The chemical problem at this site on archaeal prefoldin subunit beta is that it mixes several kinds of surface. An exposed strand edge offers backbone hydrogen bonds, hydrophobic side chains lie on both faces of that strand, and the neighboring helices carry many charged groups.

Target sequence: MDVNSTTAKKIQELQVLEQNLQSLFAQKQSVQVELNEVKNALDELKKSGEEVYKIISGLMIKSSRESLIKEMEEKNKLFELRISSIEKQENIIDKRASEFRQEITSSLDKSNKKE

Starting minibinder, 65 residues: MKYAIIIVFFPDGSVVVLRVPEEDLEEFFRRFLEATESENPEALVELFEAYQPGFREVFRRLRRQ

Backbone model:
């Protein structure tokens, strides 16, 4: 069993984990942008007396302010759950990446050197 | 001044809020129908961005999905 070959595989796996973390961070930022717009919608809907409409599937429909507030509050909860789920995945991958970094560093220190 | 609040729902479940002055509402509706009938998404982006600055960035994100 070649130690340099085993360490090279661990380095490749670490690179994949770090790419996955970057992807999760990008997904989280995208969901945060969506959540911010839901919060903006809630703010506008809770102001006084305005006519409200929704556009869905190419149709513009006059709507009830109370109904849209309820829809937006439900979306807010769903987006917050998505962010929480992403953060849990980030924690798991970050722990694995940290473990691989320590293993790689330890393996390289013992393997490479004495001269 | 009075305005209409329009919530735009996208297929991925995201939303955008527009504030359209009531005096613009007939023109908004006309442009919306014209853009949808001609299947011109760029015309919709221009219309929505007039009432929600930064909509073009949201549209770009939706296309990447």
């Amino acid at each position: 069993m070649d130690v340099n070959s085993t360490t090279a595989k661990k380095i490749q796996e670490l690179q994949v984990l770090e790419q996955n973390l970057q992807s999760l961070f990008a997904q989280k930022q995208s969901v945060q942008v969506e959540l911010n717009e839901v919060k903006n919608a809630l703010d506008e809907l809770k102001k006084s007396g305005e006519e409200v409409y929704k556009i869905i599937s190419g149709l513009m429909i006059k709507s009830s302010r109370e109904s849209l507030i309820k829809e937006m509050e439900e979306k807010n909860k769903l987006f917050e759950l998505r962010i929480s789920s992403i953060e849990k995945q980030e924690n798991i991958i970050d722990k694995r990446a940290s473990e691989f970094r320590q293993e790689i560093t330890s393996s390289l220190d013992k393997s490479n050197k004495k001269e | 001044m009075k305005y209409a609040i329009i919530i735009v729902f996208f297929p991925d479940g995201s939303v955008v809020v527009l504030r359209v002055p009531e005096e613009d509402l007939e023109e908004f509706f006309r442009r919306f129908l014209e853009a949808t009938e001609s299947e011109n998404p760029e015309a919709l982006v221009e219309l929505f961005e007039a009432y929600q600055p930064g909509f073009r960035e949201v549209f770009r994100r939706l296309r990447r999905q």

All structures and effects here are a model's predictions, plausible but never checked by measurement.

The binder's first strand pairs with the target backbone at E51, Y53 and I55, with its second strand and its helices supplying contacts on either side. Each step is compared with the reference, meaning the best design so far. Substitutions are always in the binder.

## Step 1: positions 3 and 28

The substitutions are Y to F at position 3 and F to Q at position 28. Y3, on the first strand, only grazes target E50 and E51, while F28, on the first helix, rests against target I55 and M60. The change sharply decreases predicted affinity. The model cannot place this variant reliably, but putting a polar amide on a hydrophobic patch is the likelier cause.

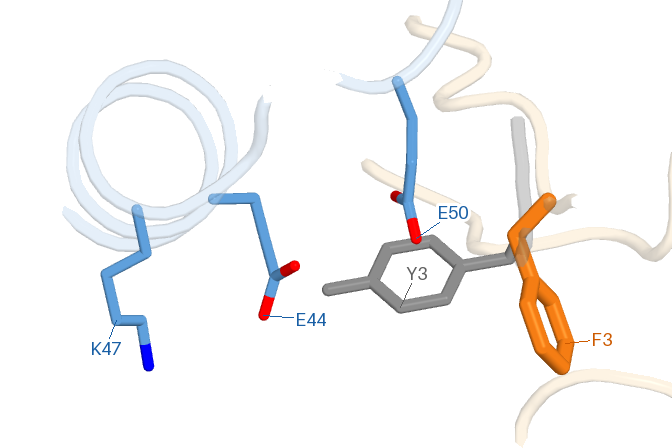
Y to F at position 3 near target E44, K47 and E50, with the old side chain gray, the new one orange and target residues blue. Dashes in these pictures mark polar contacts in a single prediction; some don't hold up in repeat predictions, and the text doesn't count them.

## Step 2: positions 8 and 22

Here we have V to W at position 8 and E to R at position 22. V8 touches target I55, and E22 sits near the like-charged target E51. The computed verdict is detrimental. R22 gains a salt bridge to target E50 and W8 still meets I55, but binder F28 loses target I55 and binder F32 loses target L59. The bulky indole may crowd the first helix.

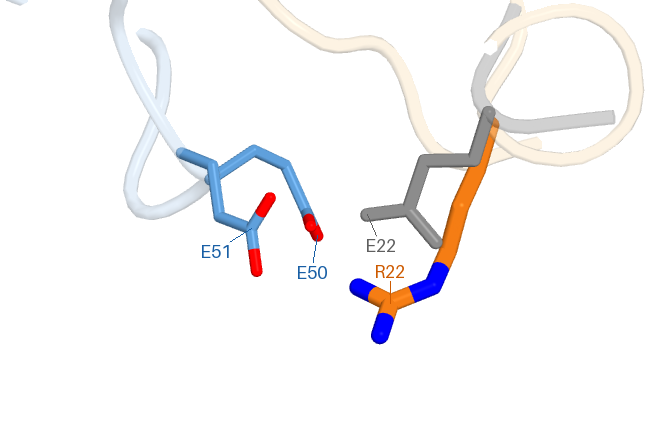
E to R at position 22, with target E50 and E51.

## Step 3: positions 52 and 55

This step makes Q to R at position 52 and F to M at position 55. Q52, in a loop, brushes target E37, and F55, on the third helix, has no lasting target contact. Predicted binding is stronger, and this variant replaces the start as the reference. R52 forms a salt bridge with target E37, while M55 stays off the interface. The charge pair is the probable cause, though it is not tested alone.

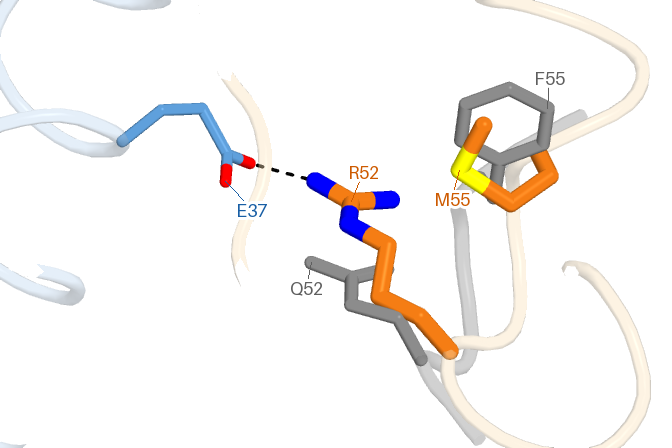
Q to R at position 52 and F to M at position 55, with target E37.

## Step 4: positions 6, 19 and 28

Take I to K at position 6, R to E at position 19 and F to Q at position 28. I6 and F28 share target I55 and M60, I6 also reaches target Y53, and R19 pairs with target E44. With these in place, modelled binding falls steeply. No dependable complex emerges, plausibly because lysine and glutamine are costly to bury against nonpolar side chains.

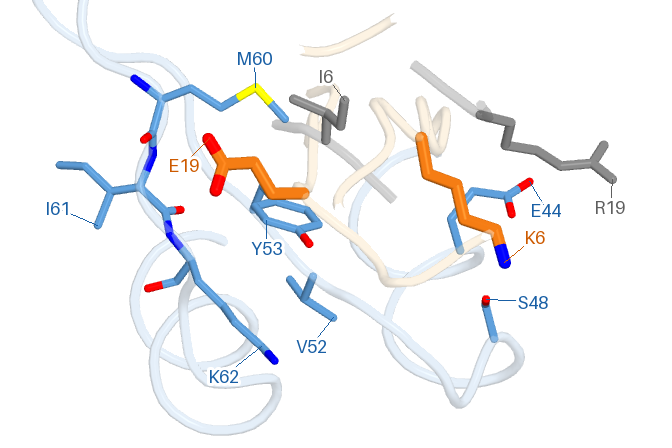
I to K at position 6 and R to E at position 19, overlaid on the reference pose near target E44, Y53 and M60.

## Step 5: positions 9 and 52

Next are F to W at position 9 and R to E at position 52. F9 nestles among target K54, I56, L68, M72 and K75, and R52 pairs with target E37. Relative to the reference, the pair is predicted to strongly disfavor complex formation. W9 loses target K75, binder I7 loses target A41 and M72, and the salt bridge disappears. An oversized ring and an acid near an acidic helix could both contribute.

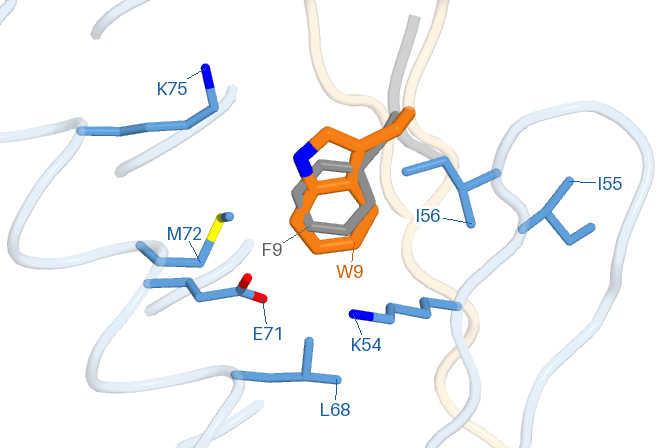
F to W at position 9 among target I56, L68, M72 and K75.

## Step 6: positions 7, 13 and 29

This variant has I to P at position 7, G to M at position 13 and F to L at position 29. I7 contacts target A41, L45 and M72 and bonds to the backbone of Y53 and I55. The G13 backbone bonds to target K75, and F29 touches target M60. In the model, it behaves as a severely compromised binder. M13 and L29 keep their contacts, but P7 loses the bond to target Y53, and binder I5 loses its backbone pairing. Proline has no amide hydrogen to donate, which probably unzips the strand.

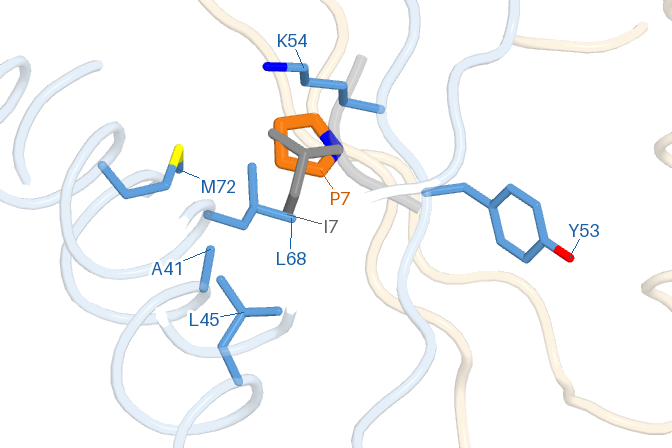
I to P at position 7 beside target A41, L45, Y53 and M72.

## Step 7: positions 5 and 25

The substitutions are I to M at position 5 and L to A at position 25. I5 lies against target E44 and S48, and L25 against target Y53. The change does not appreciably alter predicted affinity, so it is not kept. M5 retains the backbone pairing and reaches target L45 and V52, while A25 lets go of Y53. Gains and losses may cancel.

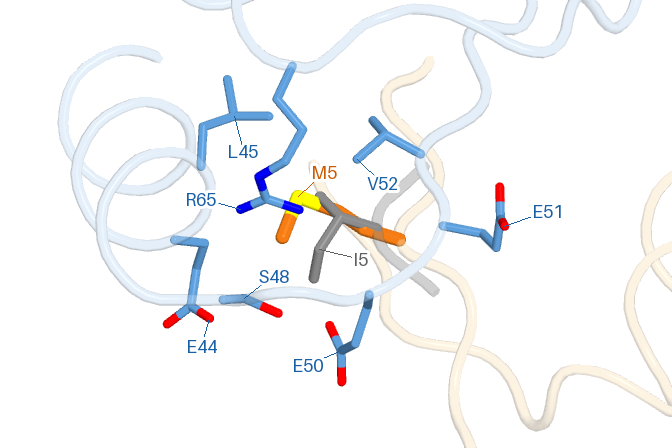
I to M at position 5 near target E44, L45 and V52.

## Step 8: positions 5 and 17

Now consider I to A at position 5 and V to M at position 17. I5 touches target E44 and S48, while V17, on the second strand, touches target N40, A41 and E44. The computed verdict is inconsequential, and the reference stands. A5 keeps only its backbone bonds, and M17 still meets target A41 and E44. This suggests that the backbone matters more than side-chain packing at position 5.

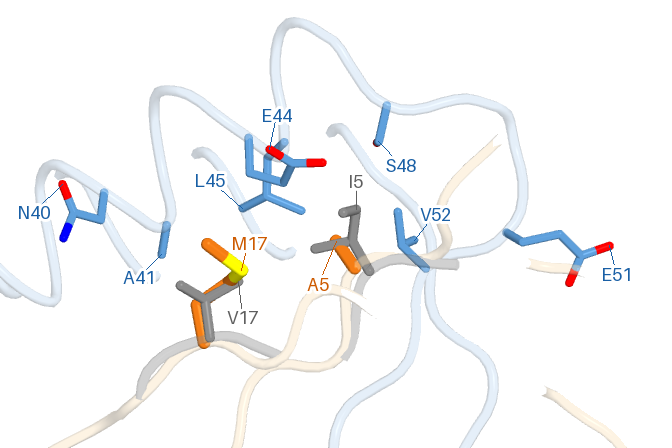
I to A at position 5 and V to M at position 17, with target N40, A41, E44 and S48.

## Step 9: positions 2, 6 and 28

This step combines K to E at position 2, I to R at position 6 and F to Y at position 28. K2 touches target E50, while I6 and F28 cover target I55 and M60. Predicted binding is much weaker. The model settles on no trustworthy arrangement, so new contacts are unknown. As in step 4, a charge on the hydrophobic patch is a reasonable suspect.

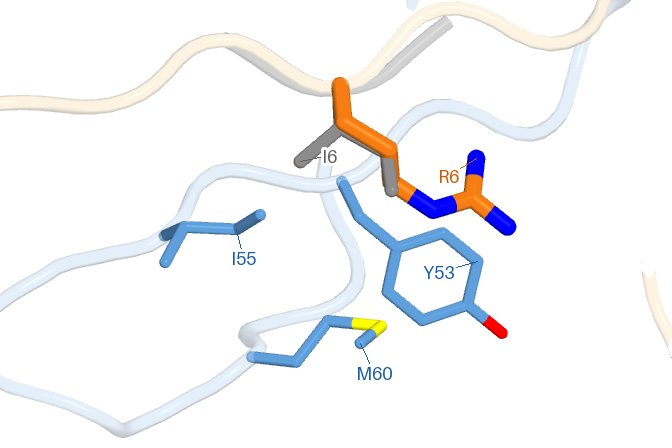
I to R at position 6, with target Y53, I55 and M60.

## Step 10: positions 5 and 52

Here we have I to F at position 5, which touches target E44 and S48, and R to Y at position 52, which pairs with target E37. With both in place, modelled binding falls a long way. F5 stays paired to the target strand, but binder V17 loses target N40 and E44. Y52 hydrogen-bonds to target E37, and a neutral bond may be a poor replacement for the salt bridge.

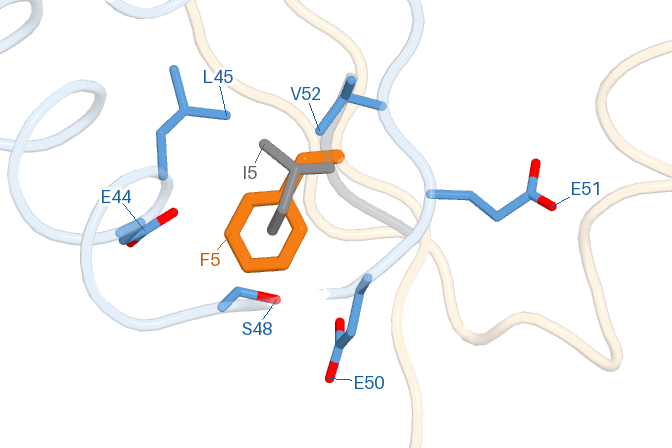
I to F at position 5 near target E44, S48 and E50.

## Step 11: positions 19, 32 and 52

Take R to E at position 19, F to M at position 32 and R to A at position 52. The arginines pair with target E44 and E37, and F32, on the first helix, covers target I55, G58, L59 and M60. Against the reference, the modelled set seems to disfavor complex formation heavily. Both salt bridges vanish, E19 faces a like charge, and M32 reaches only target I55 and M60. Lost attraction and thinner packing probably add up.

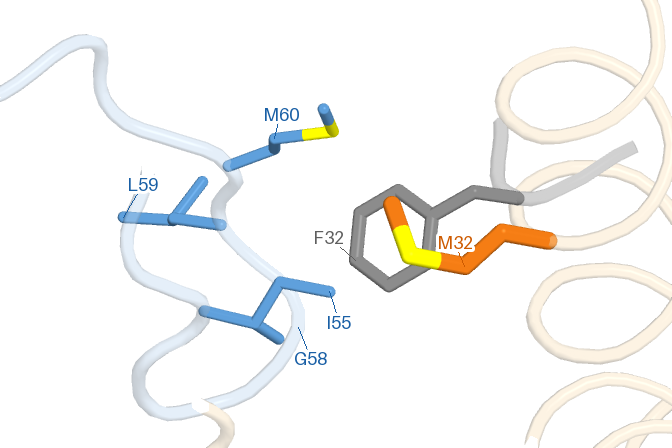
F to M at position 32, with target I55, G58, L59 and M60.

## Step 12: positions 9, 32 and 52

Next are F to M at position 9, F to Q at position 32 and R to I at position 52. F9 fills the pocket by target L68 and M72, F32 covers the patch around target M60, and R52 pairs with target E37. The variant is predicted to be a much poorer binder. M9 loses target L68, M72 and K75, and I52 makes no steady contact. Q32 bonds to the backbone of target G58, apparently too little to offset the lost packing and charge pair.

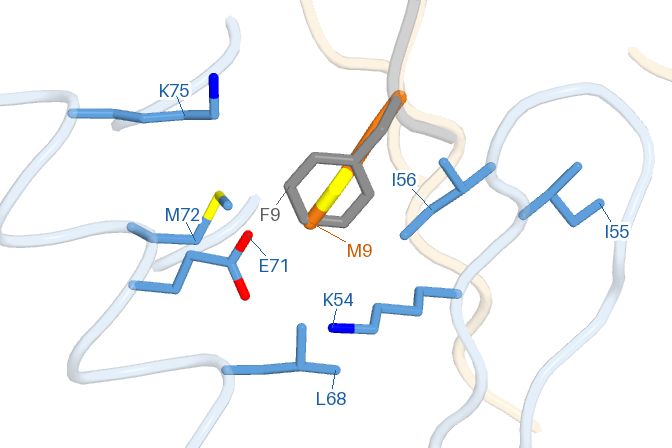
F to M at position 9 among target K54, I56, L68, E71 and M72.

## Step 13: positions 7 and 22

The substitutions are I to S at position 7 and E to D at position 22. I7 sits among target A41, L45 and M72, and E22 lies near target E50. The change greatly decreases predicted affinity. S7 keeps the backbone bonds but loses the side-chain packing, and D22 has no stable partner. Strand pairing alone appears insufficient at position 7.

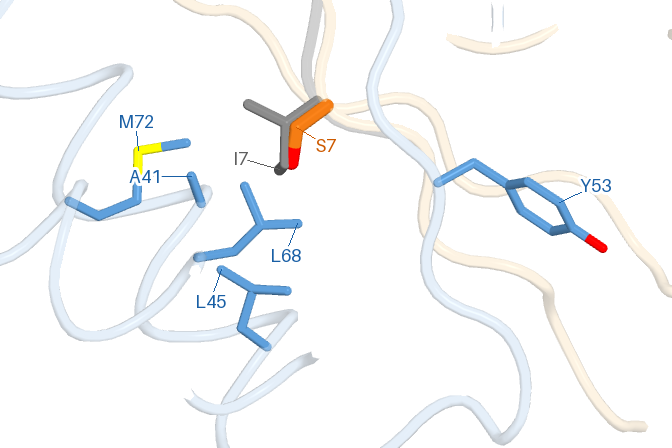
I to S at position 7 beside target A41, L45 and M72.

## Step 14: positions 9 and 32

This variant carries F to A at position 9 and F to P at position 32, replacing the rings that meet the target's L68 pocket and M60 patch. The computed verdict is highly detrimental. A9 retains only its backbone bond to target I55, P32 leaves the interface, and binder I6 and F28 lose target M60. Stripping both faces of the strand likely explains it, and proline may also distort the helix.

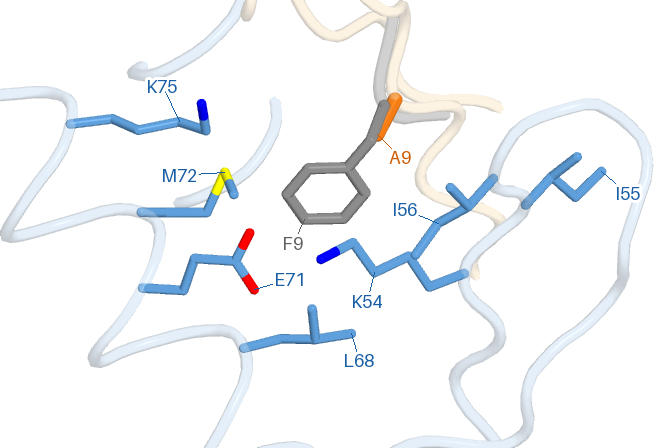
F to A at position 9 among target I55, I56, L68 and M72.

## Step 15: positions 13, 19 and 29

Now consider G to A at position 13, R to E at position 19 and F to Y at position 29. The old residues meet target K75, E44 and M60, respectively. Predicted binding is about the same, so the step 3 design remains the reference. A13 keeps its backbone bond, E19 sits near the negative target E44 and E50, and Y29 hydrogen-bonds to the backbone of target G58 and M60. Either those bonds offset the charge reversal, or the R19 salt bridge matters little.

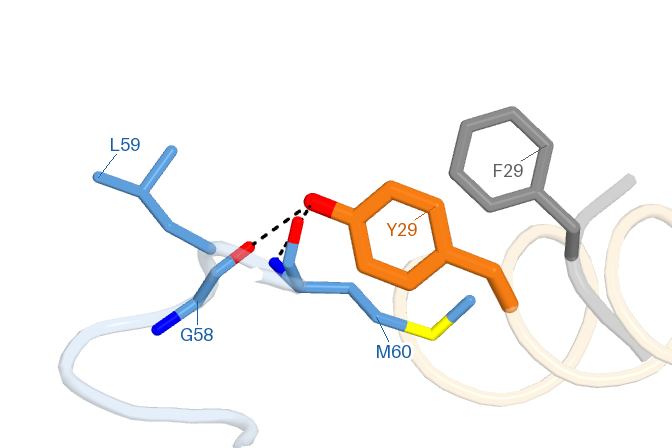
F to Y at position 29, with target G58, L59 and M60.

## Step 16: positions 14, 19 and 32

This step makes S to Q at position 14, R to H at position 19 and F to W at position 32. S14 touches target E34, R19 pairs with target E44, and F32 covers the target's M60 patch. With these in place, expected binding drops sharply. Each keeps its partners, though H19 offers a hydrogen bond instead of a salt bridge. Binder I6, I7 and V15 lose target M60, A41 and V38, respectively. The larger ring may shift the fit, but the contacts do not clearly explain so large a drop.

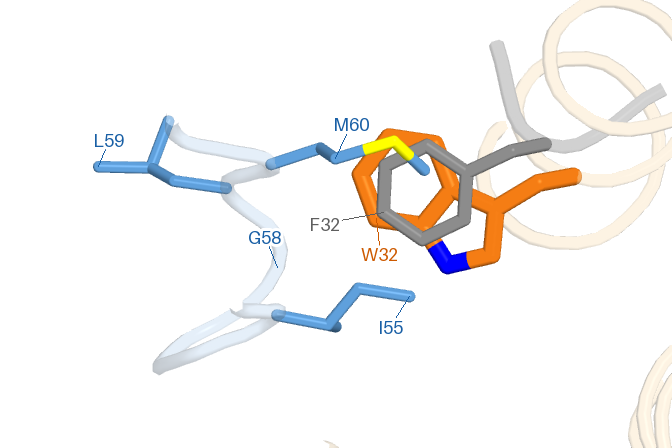
F to W at position 32, with target I55, G58, L59 and M60.

## Step 17: positions 6, 14 and 17

Here we have I to V at position 6, S to G at position 14 and V to S at position 17. I6 touches target Y53, I55 and M60, S14 touches target E34, and V17 touches target N40, A41 and E44. Relative to the reference, the set is predicted to favor complex formation, and it is kept. Each new residue touches less, with V6 retaining target I55 and M60, and S17 only A41. Elsewhere, some packing is lost, but binder R19 adds a salt bridge to target E50 and binder F29 reaches target I55. Smaller side chains may let the binder settle differently, though no single substitution can be credited.

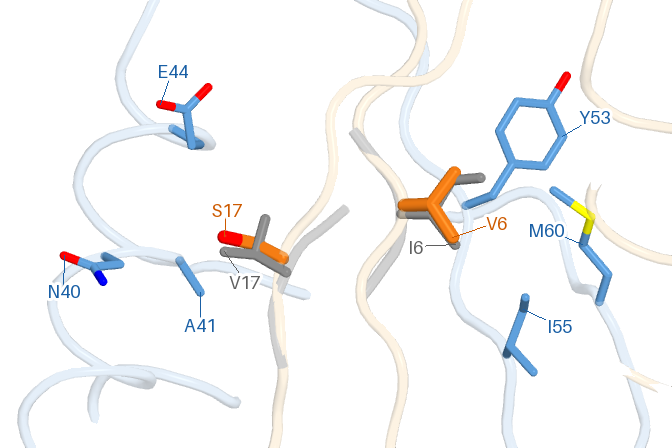
V to S at position 17 and I to V at position 6, with target A41, E44, Y53, I55 and M60.

## What the predictions favor

The best design overall comes from step 17 and differs from the start by V6, G14, S17, R52 and M55.

Final sequence: MKYAIVIVFFPDGGVVSLRVPEEDLEEFFRRFLEATESENPEALVELFEAYRPGMREVFRRLRRQ

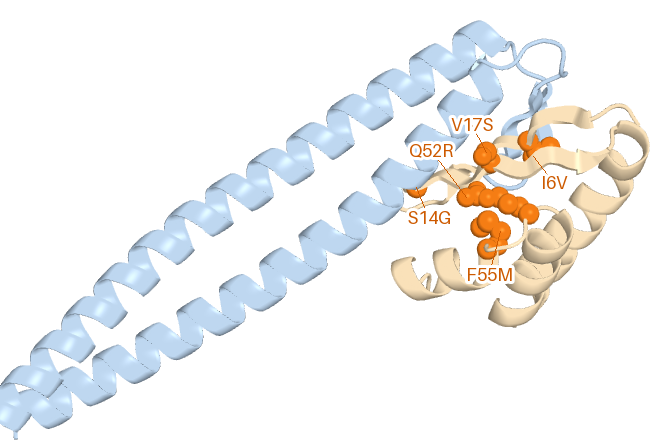
The whole final complex, target pale blue and binder pale orange, with side chains that differ from the start as orange spheres.

The predictions favor a binder strand whose positions 5, 7 and 9 pair with the backbone of target E51, Y53 and I55. On one face, they favor isoleucine at 7 and phenylalanine at 9 against the pocket around target M72. On the other, they favor a branched aliphatic residue at 6 and aromatic rings at 28, 29 and 32 over the patch around target I55 and M60. At the acidic rim, arginine at 52 opposite target E37 looks valuable, while the case for arginine at 19 is weaker. Positions 5, 14 and 17 can be small.

The things to avoid are proline in the paired strand, charged or polar residues at 6, 7, 28 and 32, a smaller residue at 9, and tryptophan at 8, 9 or 32. Since every step changes several residues together, each of these preferences remains an inference.